# Mutating a nanobody against a Curtobacterium SseB domain protein

The target is an SseB protein N-terminal domain-containing protein from an unclassified Curtobacterium, and the sequence used here may be just one domain of it.

Target sequence: MTDQNALETLRDRPVHTDADVLALVRALLLPVVRRQCWLLFLGEDAVPVQVLVPIDDLPAAPEPDGVAQFAQAMGEIVPDVGATQVIVAWERPGSSAPRDRDRAWAEAVTVAFARAAVPLRAQVLVSDDGVALLPALGAVAA

The binding site combines a loop and a helix. The target's loop runs from hydrophobic Val51 and Val53 through Ile55 to acidic Asp56 and Asp57. Its helix presents nonpolar Phe70, Ala73 and Ile77 alongside polar Gln69, Glu76 and Asp80.

The binder is a nanobody (VHH) of 112 residues, which starts as: EVQLVESGGGLVQAGGSLRLSCVASGITRPPDFQAWYRQPPGNERDWVATIIGEVTYYADSVKGRFTVSRDNAKNTLYLQMNSLEPEDTATYYCWDFPYNIWGQGTLVTVSS

A model of the two together, with the target as the first chain:
Amino acid sequence: MTDQNALETLRDRPVHTDADVLALVRALLLPVVRRQCWLLFLGEDAVPVQVLVPIDDLPAAPEPDGVAQFAQAMGEIVPDVGATQVIVAWERPGSSAPRDRDRAWAEAVTVAFARAAVPLRAQVLVSDDGVALLPALGAVAA
Amino acid sequence: EVQLVESGGGLVQAGGSLRLSCVASGITRPPDFQAWYRQPPGNERDWVATIIGEVTYYADSVKGRFTVSRDNAKNTLYLQMNSLEPEDTATYYCWDFPYNIWGQGTLVTVSS
């Protein structure tokens, strides 16, 4: 469910800090419904682009060739979306404590996006406890 | 088990049209992220078009000539190819994320 008031509050505000990322994800994606991946885009001056893309039916573990192909597909469309940065949010039920599966997916996306020159801003876990950054490899590769 | 089957390829003269289909089976809901790729003889697979939800994206070489659409009731992705050129000769594949499944492909040959 999208909160229109939260979107309007963030509309003219750049997303520069990790706290800004978490506020954006919280406003757009809570509460948790089911396990899925969300793509969020930031445009010029790190202002959110009004495109929110769900991906459902994720495998339990990342398949390297599949994640690499996904990263290439992302590189093909990012300019047409009007984006300069991508946030990946991982929604799943349960606590905010990261699991091996969360780490494996976050690492696979970090590596594949870097190789495909997709500008990854951050990865976020969306859980029953709220939103939290996934560790380690959220650095922008561009 | 998810399977993708492409069809609709064939021999066509330059300037002609073809419509390719990609039928997905073994899924319970239409995928949101699907793409068409093509592999010319003796070359690597090239991106043609992507559809995400209702939004479509095209490689520069096919913009204005090719159109992606899909029928969610039939789990079918389409590629309408108009104003075909000999350079469009290739085996065309559909691809789906997150399943990461490729079909067997359908051959399109465009003669001059």
């Amino acid at each position: 469910m999208t909160d229109q008031n939260a979107l309007e509050t963030l509309r003219d505000r750049p997303v520069h800090t990790d706290a800004d990322v978490l506020a954006l994800v919280r406003a757009l994606l809570l509460p948790v419904v089911r396990r899925q991946c969300w793509l969020l885009f930031l445009g010029e001056d790190a202002v959110p682009v009004q495109v929110l893309v769900p991906i459902d039916d994720l495998p339990a573990a990342p398949e390297p060739d599949g994640v690499a192909q996904f990263a290439q597909a992302m590189g093909e469309i990012v300019p047409d979306v009007g984006a300069t940065q991508v946030i990946v949010a991982w929604e799943r039920p349960g606590s905010s404590a990261p699991r091996d599966r969360d780490r494996a997916w976050a690492e696979a996306v970090t590596v594949a996006f870097a190789r495909a020159a997709v500008p990854l801003r951050a990865q976020v876990l969306v859980s029953d406890d709220g939103v939290a950054l996934l560790p380690a490899l959220g650095a922008v590769a561009a | 088990e998810v399977q993708l089957v492409e069809s609709g390829g064939g021999l066509v003269q330059a300037g002609g049209s073809l419509r390719l289909s990609c039928v997905a089976s073994g899924i319970t809901r239409p995928p949101d992220f699907q793409a068409w790729y093509r592999q010319p003889p003796g070359n690597e697979r090239d991106w043609v078009a992507t559809i995400i939800g209702e939004v479509t994206y095209y490689a520069d070489s096919v913009k204005g000539r090719f159109t992606v659409s899909r029928d969610n009731a039939k789990n079918t992705l389409y590629l309408q190819m108009n104003s075909l050129e000999p350079e469009d000769t290739a085996t065309y594949y559909c691809w789906d994320f997150p399943y990461n499944i490729w079909g067997q492909g359908t051959l399109v040959t465009v003669s001059s």

In the starting model, the binder's CDR3 loop sets Trp95, Phe97 and Pro98 against the target's helix and loop. From CDR1, Arg29 reaches the target's pair of loop aspartates and Phe33 meets the helix, while Thr50 and Tyr57 of CDR2 lie farther along that helix. Residues are numbered sequentially along each chain, not by an antibody scheme.

All the structures and binding effects described here are computed, not measured. Each step mutates the parent sequence, meaning the best design so far, and is compared with it.

## Step 1: Phe33→Leu and Tyr57→Trp

What happens when one binder aromatic becomes leucine and another grows?

Prediction: The calculation disfavors the pair. In the parent, Phe33 rests on target Phe70 and Ala73, and Tyr57 covers target Ile77, Asp80 and Val81. The variant cannot be placed reliably on the target, so its contacts offer no explanation, and neither mutation can be blamed alone.

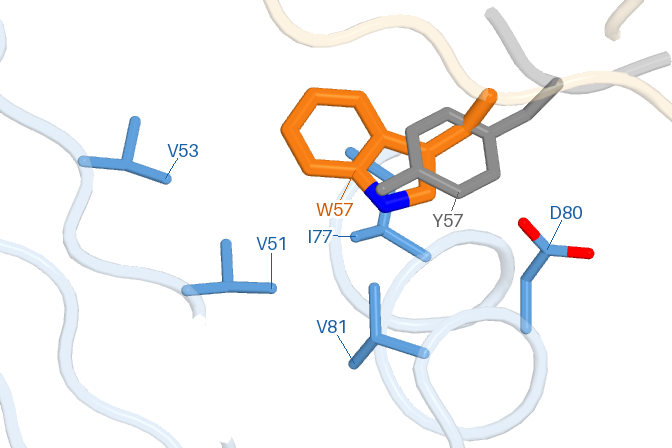
Tyr57→Trp, with the old side chain in gray, the new one in orange, and target Val51, Val53, Ile77, Asp80 and Val81 in blue. Each close-up shows one of several predicted models, with close polar atoms joined by dashes; the text follows the consensus of the predictions, so the two can differ.

## Step 2: Asp32→Asn

Does it matter whether this CDR1 residue is an acid or an amide?

Prediction: The mutation is expected to enhance affinity greatly. Asp32 only grazes target Pro54, whereas Asn32 hydrogen-bonds to its backbone. An amide can donate a hydrogen bond that a carboxylate cannot, and shedding a negative charge probably helps near an acidic loop. Binder Arg29, Phe33 and Phe97 also gain contact with target Arg34, Leu39 and Leu58, respectively. Asn32 joins the parent sequence.

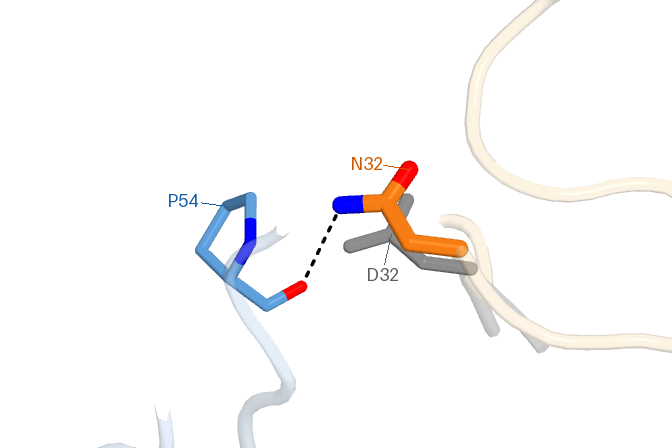
Asp32→Asn beside target Pro54.

## Step 3: Thr50→Lys

How does a long, positive side chain fare against the target's helix?

Prediction: Computed affinity falls sharply. Thr50 sits against target Ile77. Lysine keeps that contact, reaches target Ala73 and forms a salt bridge with target Glu76. However, binder Tyr37 loses its hydrogen bond and packing with Glu76, and binder Trp47 leaves Ile77. The new charge pair apparently does not repay the disturbance to these framework residues.

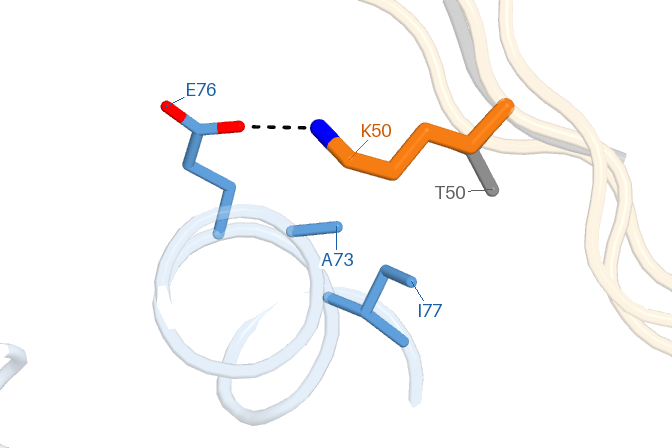
Thr50→Lys with target Ala73, Glu76 and Ile77.

## Step 4: Tyr58→Gly and Phe97→Leu

What follows from removing a ring in both CDR2 and CDR3?

Prediction: This combination is strongly disfavored by the calculation. Tyr58 only brushes target Asp80, but Phe97 nestles against target Ile55, Leu58 and Phe70. That makes position 97 the likelier cause, although this step does not separate the mutations and yields no trustworthy bound structure.

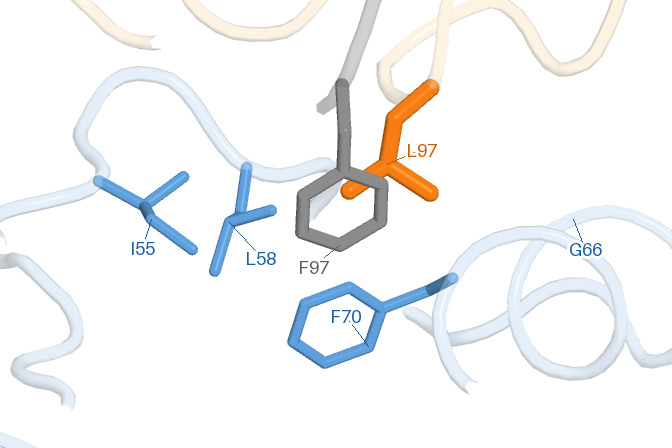
Phe97→Leu among target Ile55, Leu58, Gly66 and Phe70.

## Step 5: Arg29→Asn

What does a shorter, neutral residue do at this CDR1 position?

Prediction: A large fall in affinity is expected. Arg29 lies against target Arg34, a like charge, but also forms salt bridges with target Asp56 and Asp57. Asn29 makes no lasting contact, and binder Tyr37 again loses target Glu76. The attraction to the aspartates seems to outweigh any repulsion from the neighboring arginine.

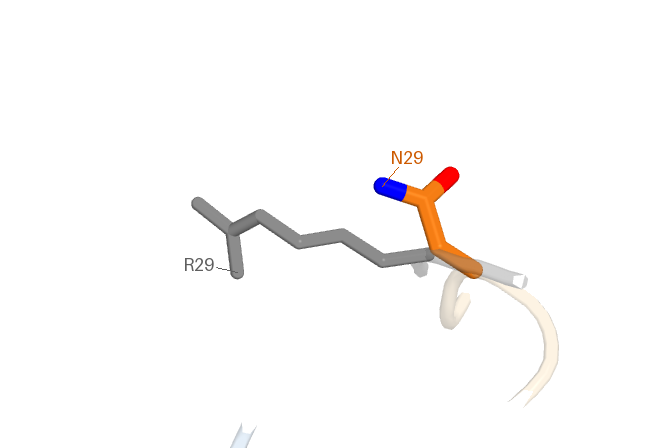
Arg29→Asn, with the old binder overlaid on the new pose and no target residue near enough to draw.

## Step 6: Pro98→Arg

What if CDR3 offers the acidic loop a positive charge?

Prediction: Modelled affinity falls steeply. Pro98 lies along target Ile55, Asp56, Asp57 and Leu58. Arginine forms a salt bridge with Asp57 but gives up the rest, and binder Arg29 stops packing against target Arg34 and Asp56. Proline's compact, rigid ring probably fits this loop in a way that charge cannot replace.

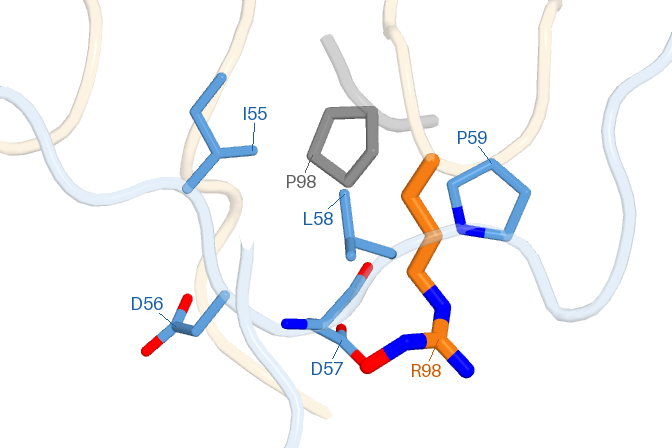
Pro98→Arg along the target loop from Ile55 to Pro59.

## Step 7: Arg29→Gly and Phe97→Leu

How do glycine in CDR1 and leucine in CDR3 behave together?

Prediction: They are expected to reduce affinity greatly. Glycine cannot make Arg29's salt bridges to target Asp56 and Asp57, and leucine lacks the ring that meets target Ile55, Leu58 and Phe70. Either loss could matter, but the variant's placement is too uncertain to tell.

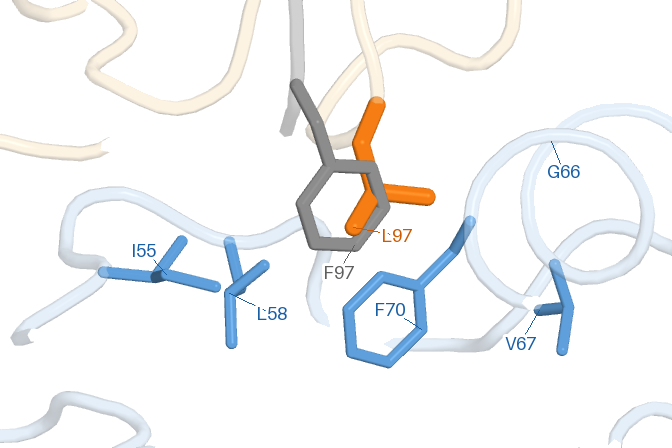
Phe97→Leu with target Ile55, Leu58, Gly66, Val67 and Phe70.

## Step 8: Phe97→Ile

Can a branched aliphatic side chain stand in for the ring?

Prediction: The calculation strongly disfavors isoleucine. No dependable complex emerges, so any reason must come from the parent. Isoleucine is still hydrophobic, but it may lack the reach and flat face with which Phe97 spans target Ile55 and Leu58 in the loop and Phe70 in the helix.

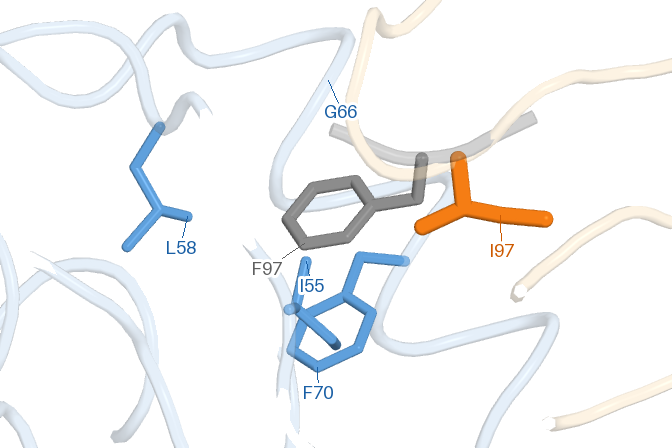
Phe97→Ile, overlaid on the earlier design's pose, with target Ile55, Leu58, Gly66 and Phe70.

## Step 9: Tyr58→Trp

What does a larger ring do at this CDR2 position?

Prediction: Expected affinity stays about the same. Tryptophan, like tyrosine, only skims target Asp80, so the extra surface seems to go unused. Elsewhere, binder Arg29 trades its salt bridge with target Asp56 for packing against Asp57. The parent sequence keeps Tyr58.

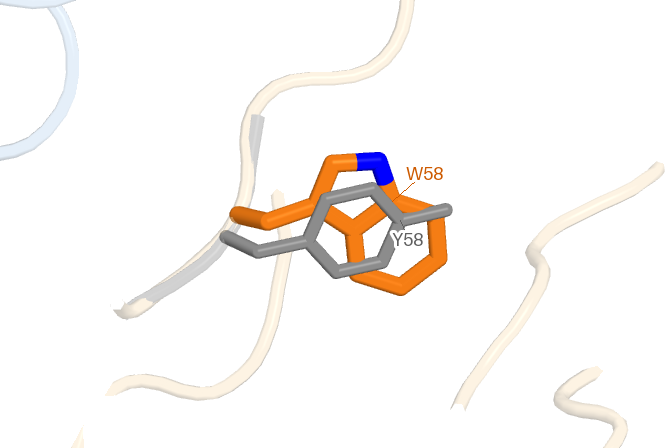
Tyr58→Trp, with no target residue close enough to show.

## Step 10: Pro98→Leu

How does a larger nonpolar residue compare with proline?

Prediction: Affinity is predicted to fall a long way. Proline's fit along target Ile55 through Leu58 gives way to a complex with no well-defined arrangement. Since both arginine and leucine are disfavored, the position probably depends on proline's shape or its restraint of the CDR3 backbone.

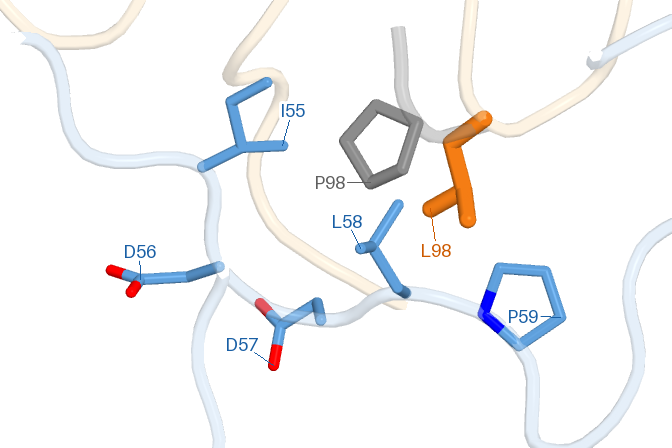
Pro98→Leu beside target Ile55, Asp56, Asp57, Leu58 and Pro59.

## Step 11: Tyr57→Phe and Phe97→Glu

What happens when CDR2 loses a hydroxyl and CDR3 gains an acid?

Prediction: Computed affinity is roughly unchanged, but the nanobody sits differently. Binder residue 57 leaves target Ile77, Asp80 and Val81 for Ala61, Pro62, Arg101 and Ala104. Glu97, away from phenylalanine's hydrophobic partners, touches target Val111 and makes a salt bridge and a backbone hydrogen bond with target Arg115. This is therefore no evidence that glutamate suits the original site. Neither mutation is kept.

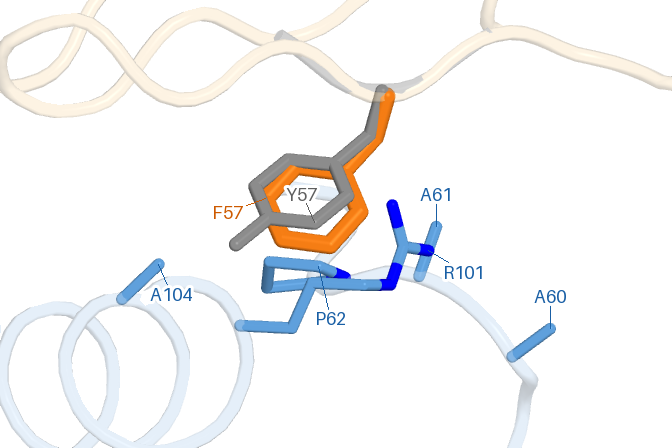
Tyr57→Phe, with the old binder overlaid on the new pose, near target Ala60, Ala61, Pro62, Arg101 and Ala104.

## Step 12: Phe97→Leu

What does this leucine do on its own?

Prediction: It is heavily disfavored by the calculation. The parent's packing on target Ile55, Leu58 and Phe70 is replaced by no reliable binding mode. This mutation alone could thus account for steps 4 and 7, leaving the effects of their glycines unknown. Together with isoleucine, it suggests that this patch needs the aromatic ring.

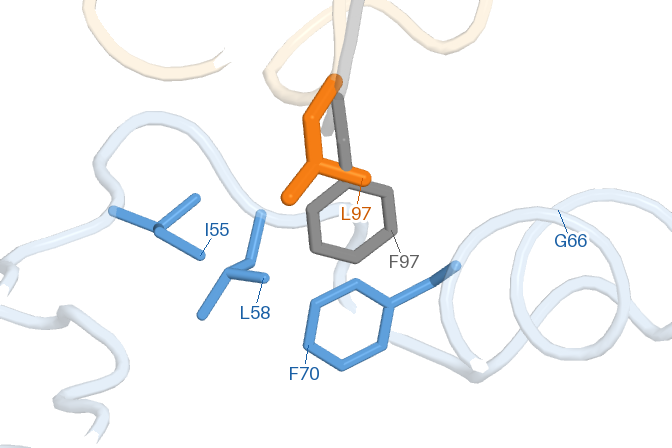
Phe97→Leu, overlaid on the earlier design's pose, with target Ile55, Leu58, Gly66 and Phe70.

## Step 13: Phe33→Tyr and Asn100→His

How does the interface respond to a hydroxyl in CDR1 and an imidazole in CDR3?

Prediction: Modelled affinity falls sharply. In the parent, Phe33 is surrounded by target Leu39, Ile55, Phe70, Ala73 and Met74, while Asn100 lies against target Gly66. A hydroxyl may be unwelcome in that nonpolar hollow, or histidine may crowd the helix. With paired mutations and an uncertain structure, both remain guesses.

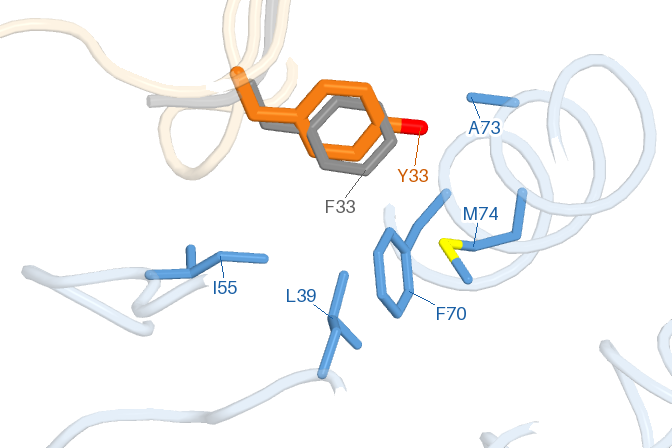
Phe33→Tyr, overlaid on the earlier design's pose, among target Leu39, Ile55, Phe70, Ala73 and Met74.

## Step 14: Asn100→Leu

What if this CDR3 amide becomes a hydrocarbon of similar shape?

Prediction: The swap is expected to reduce affinity substantially. Asn100 meets target Gly66, near acidic Glu63 and Asp65, where a polar group plausibly fits better than leucine. The variant has no convincing bound arrangement to confirm this.

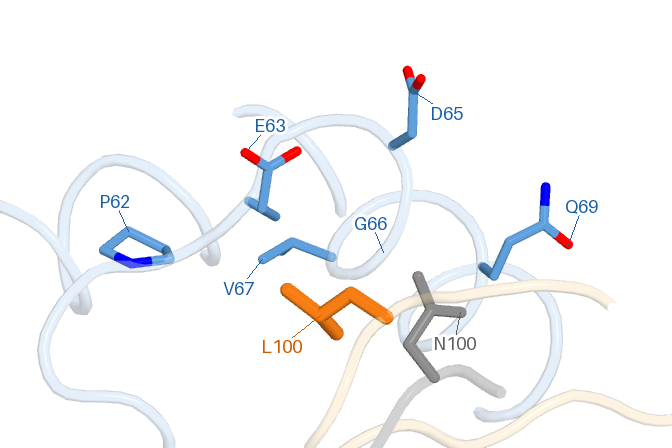
Asn100→Leu with target Pro62, Glu63, Asp65, Gly66, Val67 and Gln69.

## Step 15: Phe33→Leu and Thr50→Arg

What comes of shrinking one helix-facing residue and lengthening another?

Prediction: The calculation strongly disfavors the pair. Of Phe33's nonpolar partners on the target, Leu33 keeps only Phe70, and binder residue 50 shifts from target Ile77 to Ala73. As with Lys50, binder Tyr37 and Trp47 lose target Glu76 and Ile77, respectively. A new hydrogen bond from binder Asn100 to target Glu63 evidently does not compensate. Both mutations may contribute.

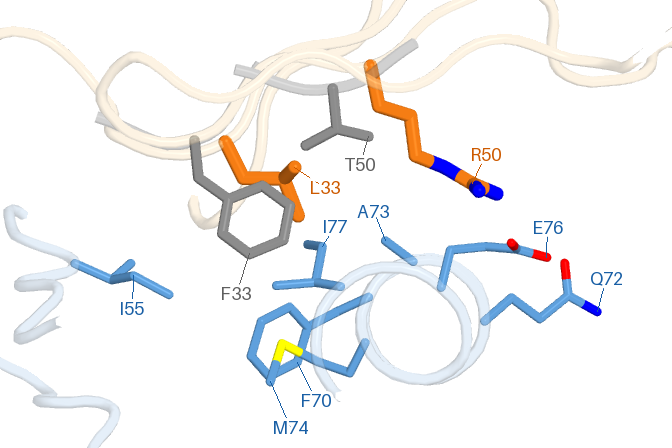
Phe33→Leu and Thr50→Arg with target Ile55, Phe70, Gln72, Ala73, Met74, Glu76 and Ile77.

## Step 16: Tyr57→Arg

How does arginine fare in place of this CDR2 ring?

Prediction: Expected affinity falls. Arg57 still touches target Asp80 and Val81, but forms no salt bridge and loses tyrosine's contact with target Ile77. Binder Trp47 also leaves Ile77, and binder Tyr37 parts from target Glu76. A ring seems to cover this end of the helix better.

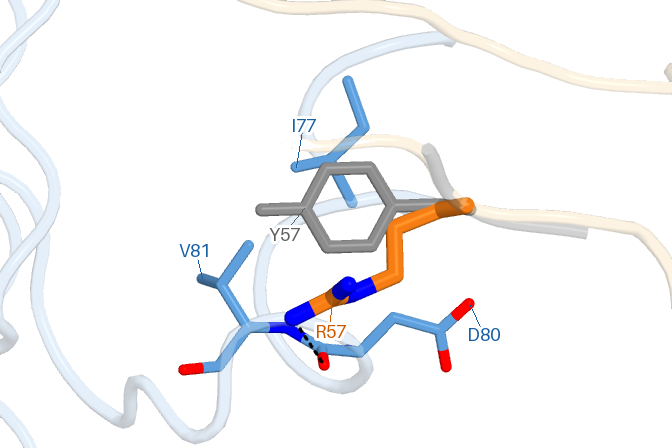
Tyr57→Arg against target Ile77, Asp80 and Val81.

## Step 17: Gln34→Met and Val55→Asn

Do mutations at these CDR1 and CDR2 positions make a difference?

Prediction: The pair is favored by the calculation. Neither original residue has a persistent contact with the target. Met34 has none either, and Asn55 merely grazes target Val51, so the contacts do not explain the gain, and neither mutation can claim it alone. Both join Asn32 in the parent sequence.

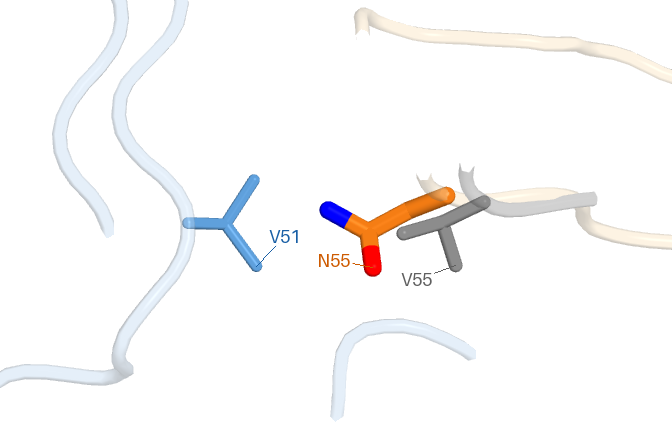
Val55→Asn near target Val51.

## Step 18: Ile52→Phe

What happens when an aliphatic CDR2 residue becomes aromatic?

Prediction: Computed affinity rises. Ile52 touches target Val53 and Ile77. Phe52 keeps Val53 and extends to target Val51 and the strand residues Leu39 and Phe41, probably filling that hydrophobic surface more completely. Meanwhile, binder Phe33 exchanges target Leu39 for Ile77, and binder Arg29 switches its salt bridge from target Asp56 to Asp57. Phe52 is kept.

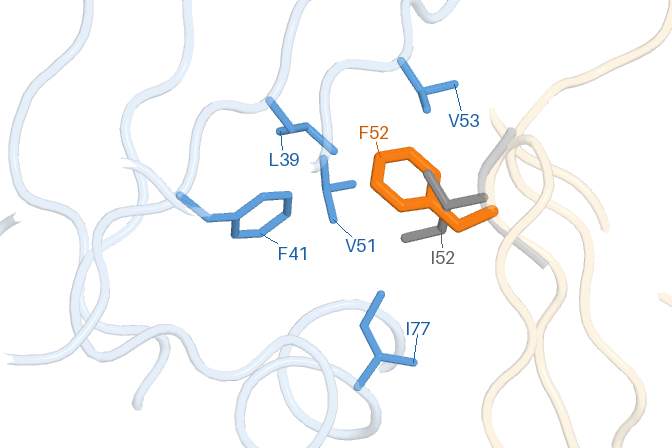
Ile52→Phe with target Leu39, Phe41, Val51, Val53 and Ile77.

## What this target wants from a binder

The best design carries Asp32→Asn, Gln34→Met, Ile52→Phe and Val55→Asn. Its predicted affinity is far above that of the starting design, and its interface is modelled with confidence.

Final sequence: EVQLVESGGGLVQAGGSLRLSCVASGITRPPNFMAWYRQPPGNERDWVATIFGENTYYADSVKGRFTVSRDNAKNTLYLQMNSLEPEDTATYYCWDFPYNIWGQGTLVTVSS

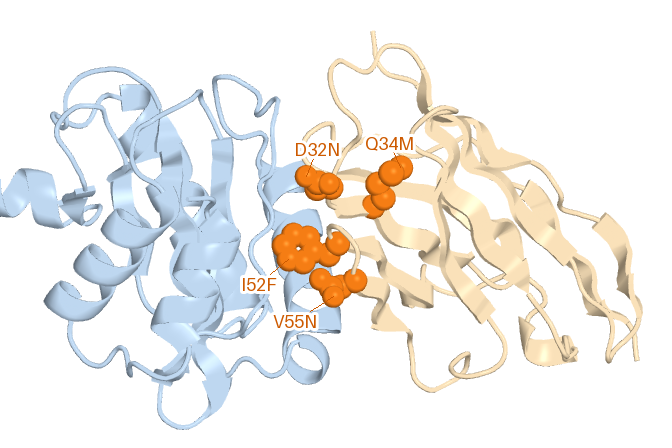
The whole final complex, with the target in pale blue, the binder in pale orange and side chains that differ from the start as orange spheres.

The predictions favor an aromatic core on the binder. Phe97 spans target Ile55, Leu58, Phe70 and Trp105, Phe52 reaches the target's strands, and Tyr57 covers the end of the helix. Phe33 and Trp95 also lie on the helix, although the former is changed only in pairs and the latter is untested.

Along the target's acidic loop, the calculation prefers a positive Arg29, a neutral hydrogen-bond donor at binder position 32 and a compact Pro98. Facing the helix, it prefers a small Thr50 and a polar Asn100. Met34 and Asn55 are favored together for unclear reasons, and binder position 58 accepts either tyrosine or tryptophan.

The predictions argue against leucine or isoleucine at binder position 97, leucine at 98 or 100, and long positive side chains at 50, 57 or 98. Although this site is rich in acids, a new salt bridge is expected to reduce affinity when it comes at the cost of existing packing.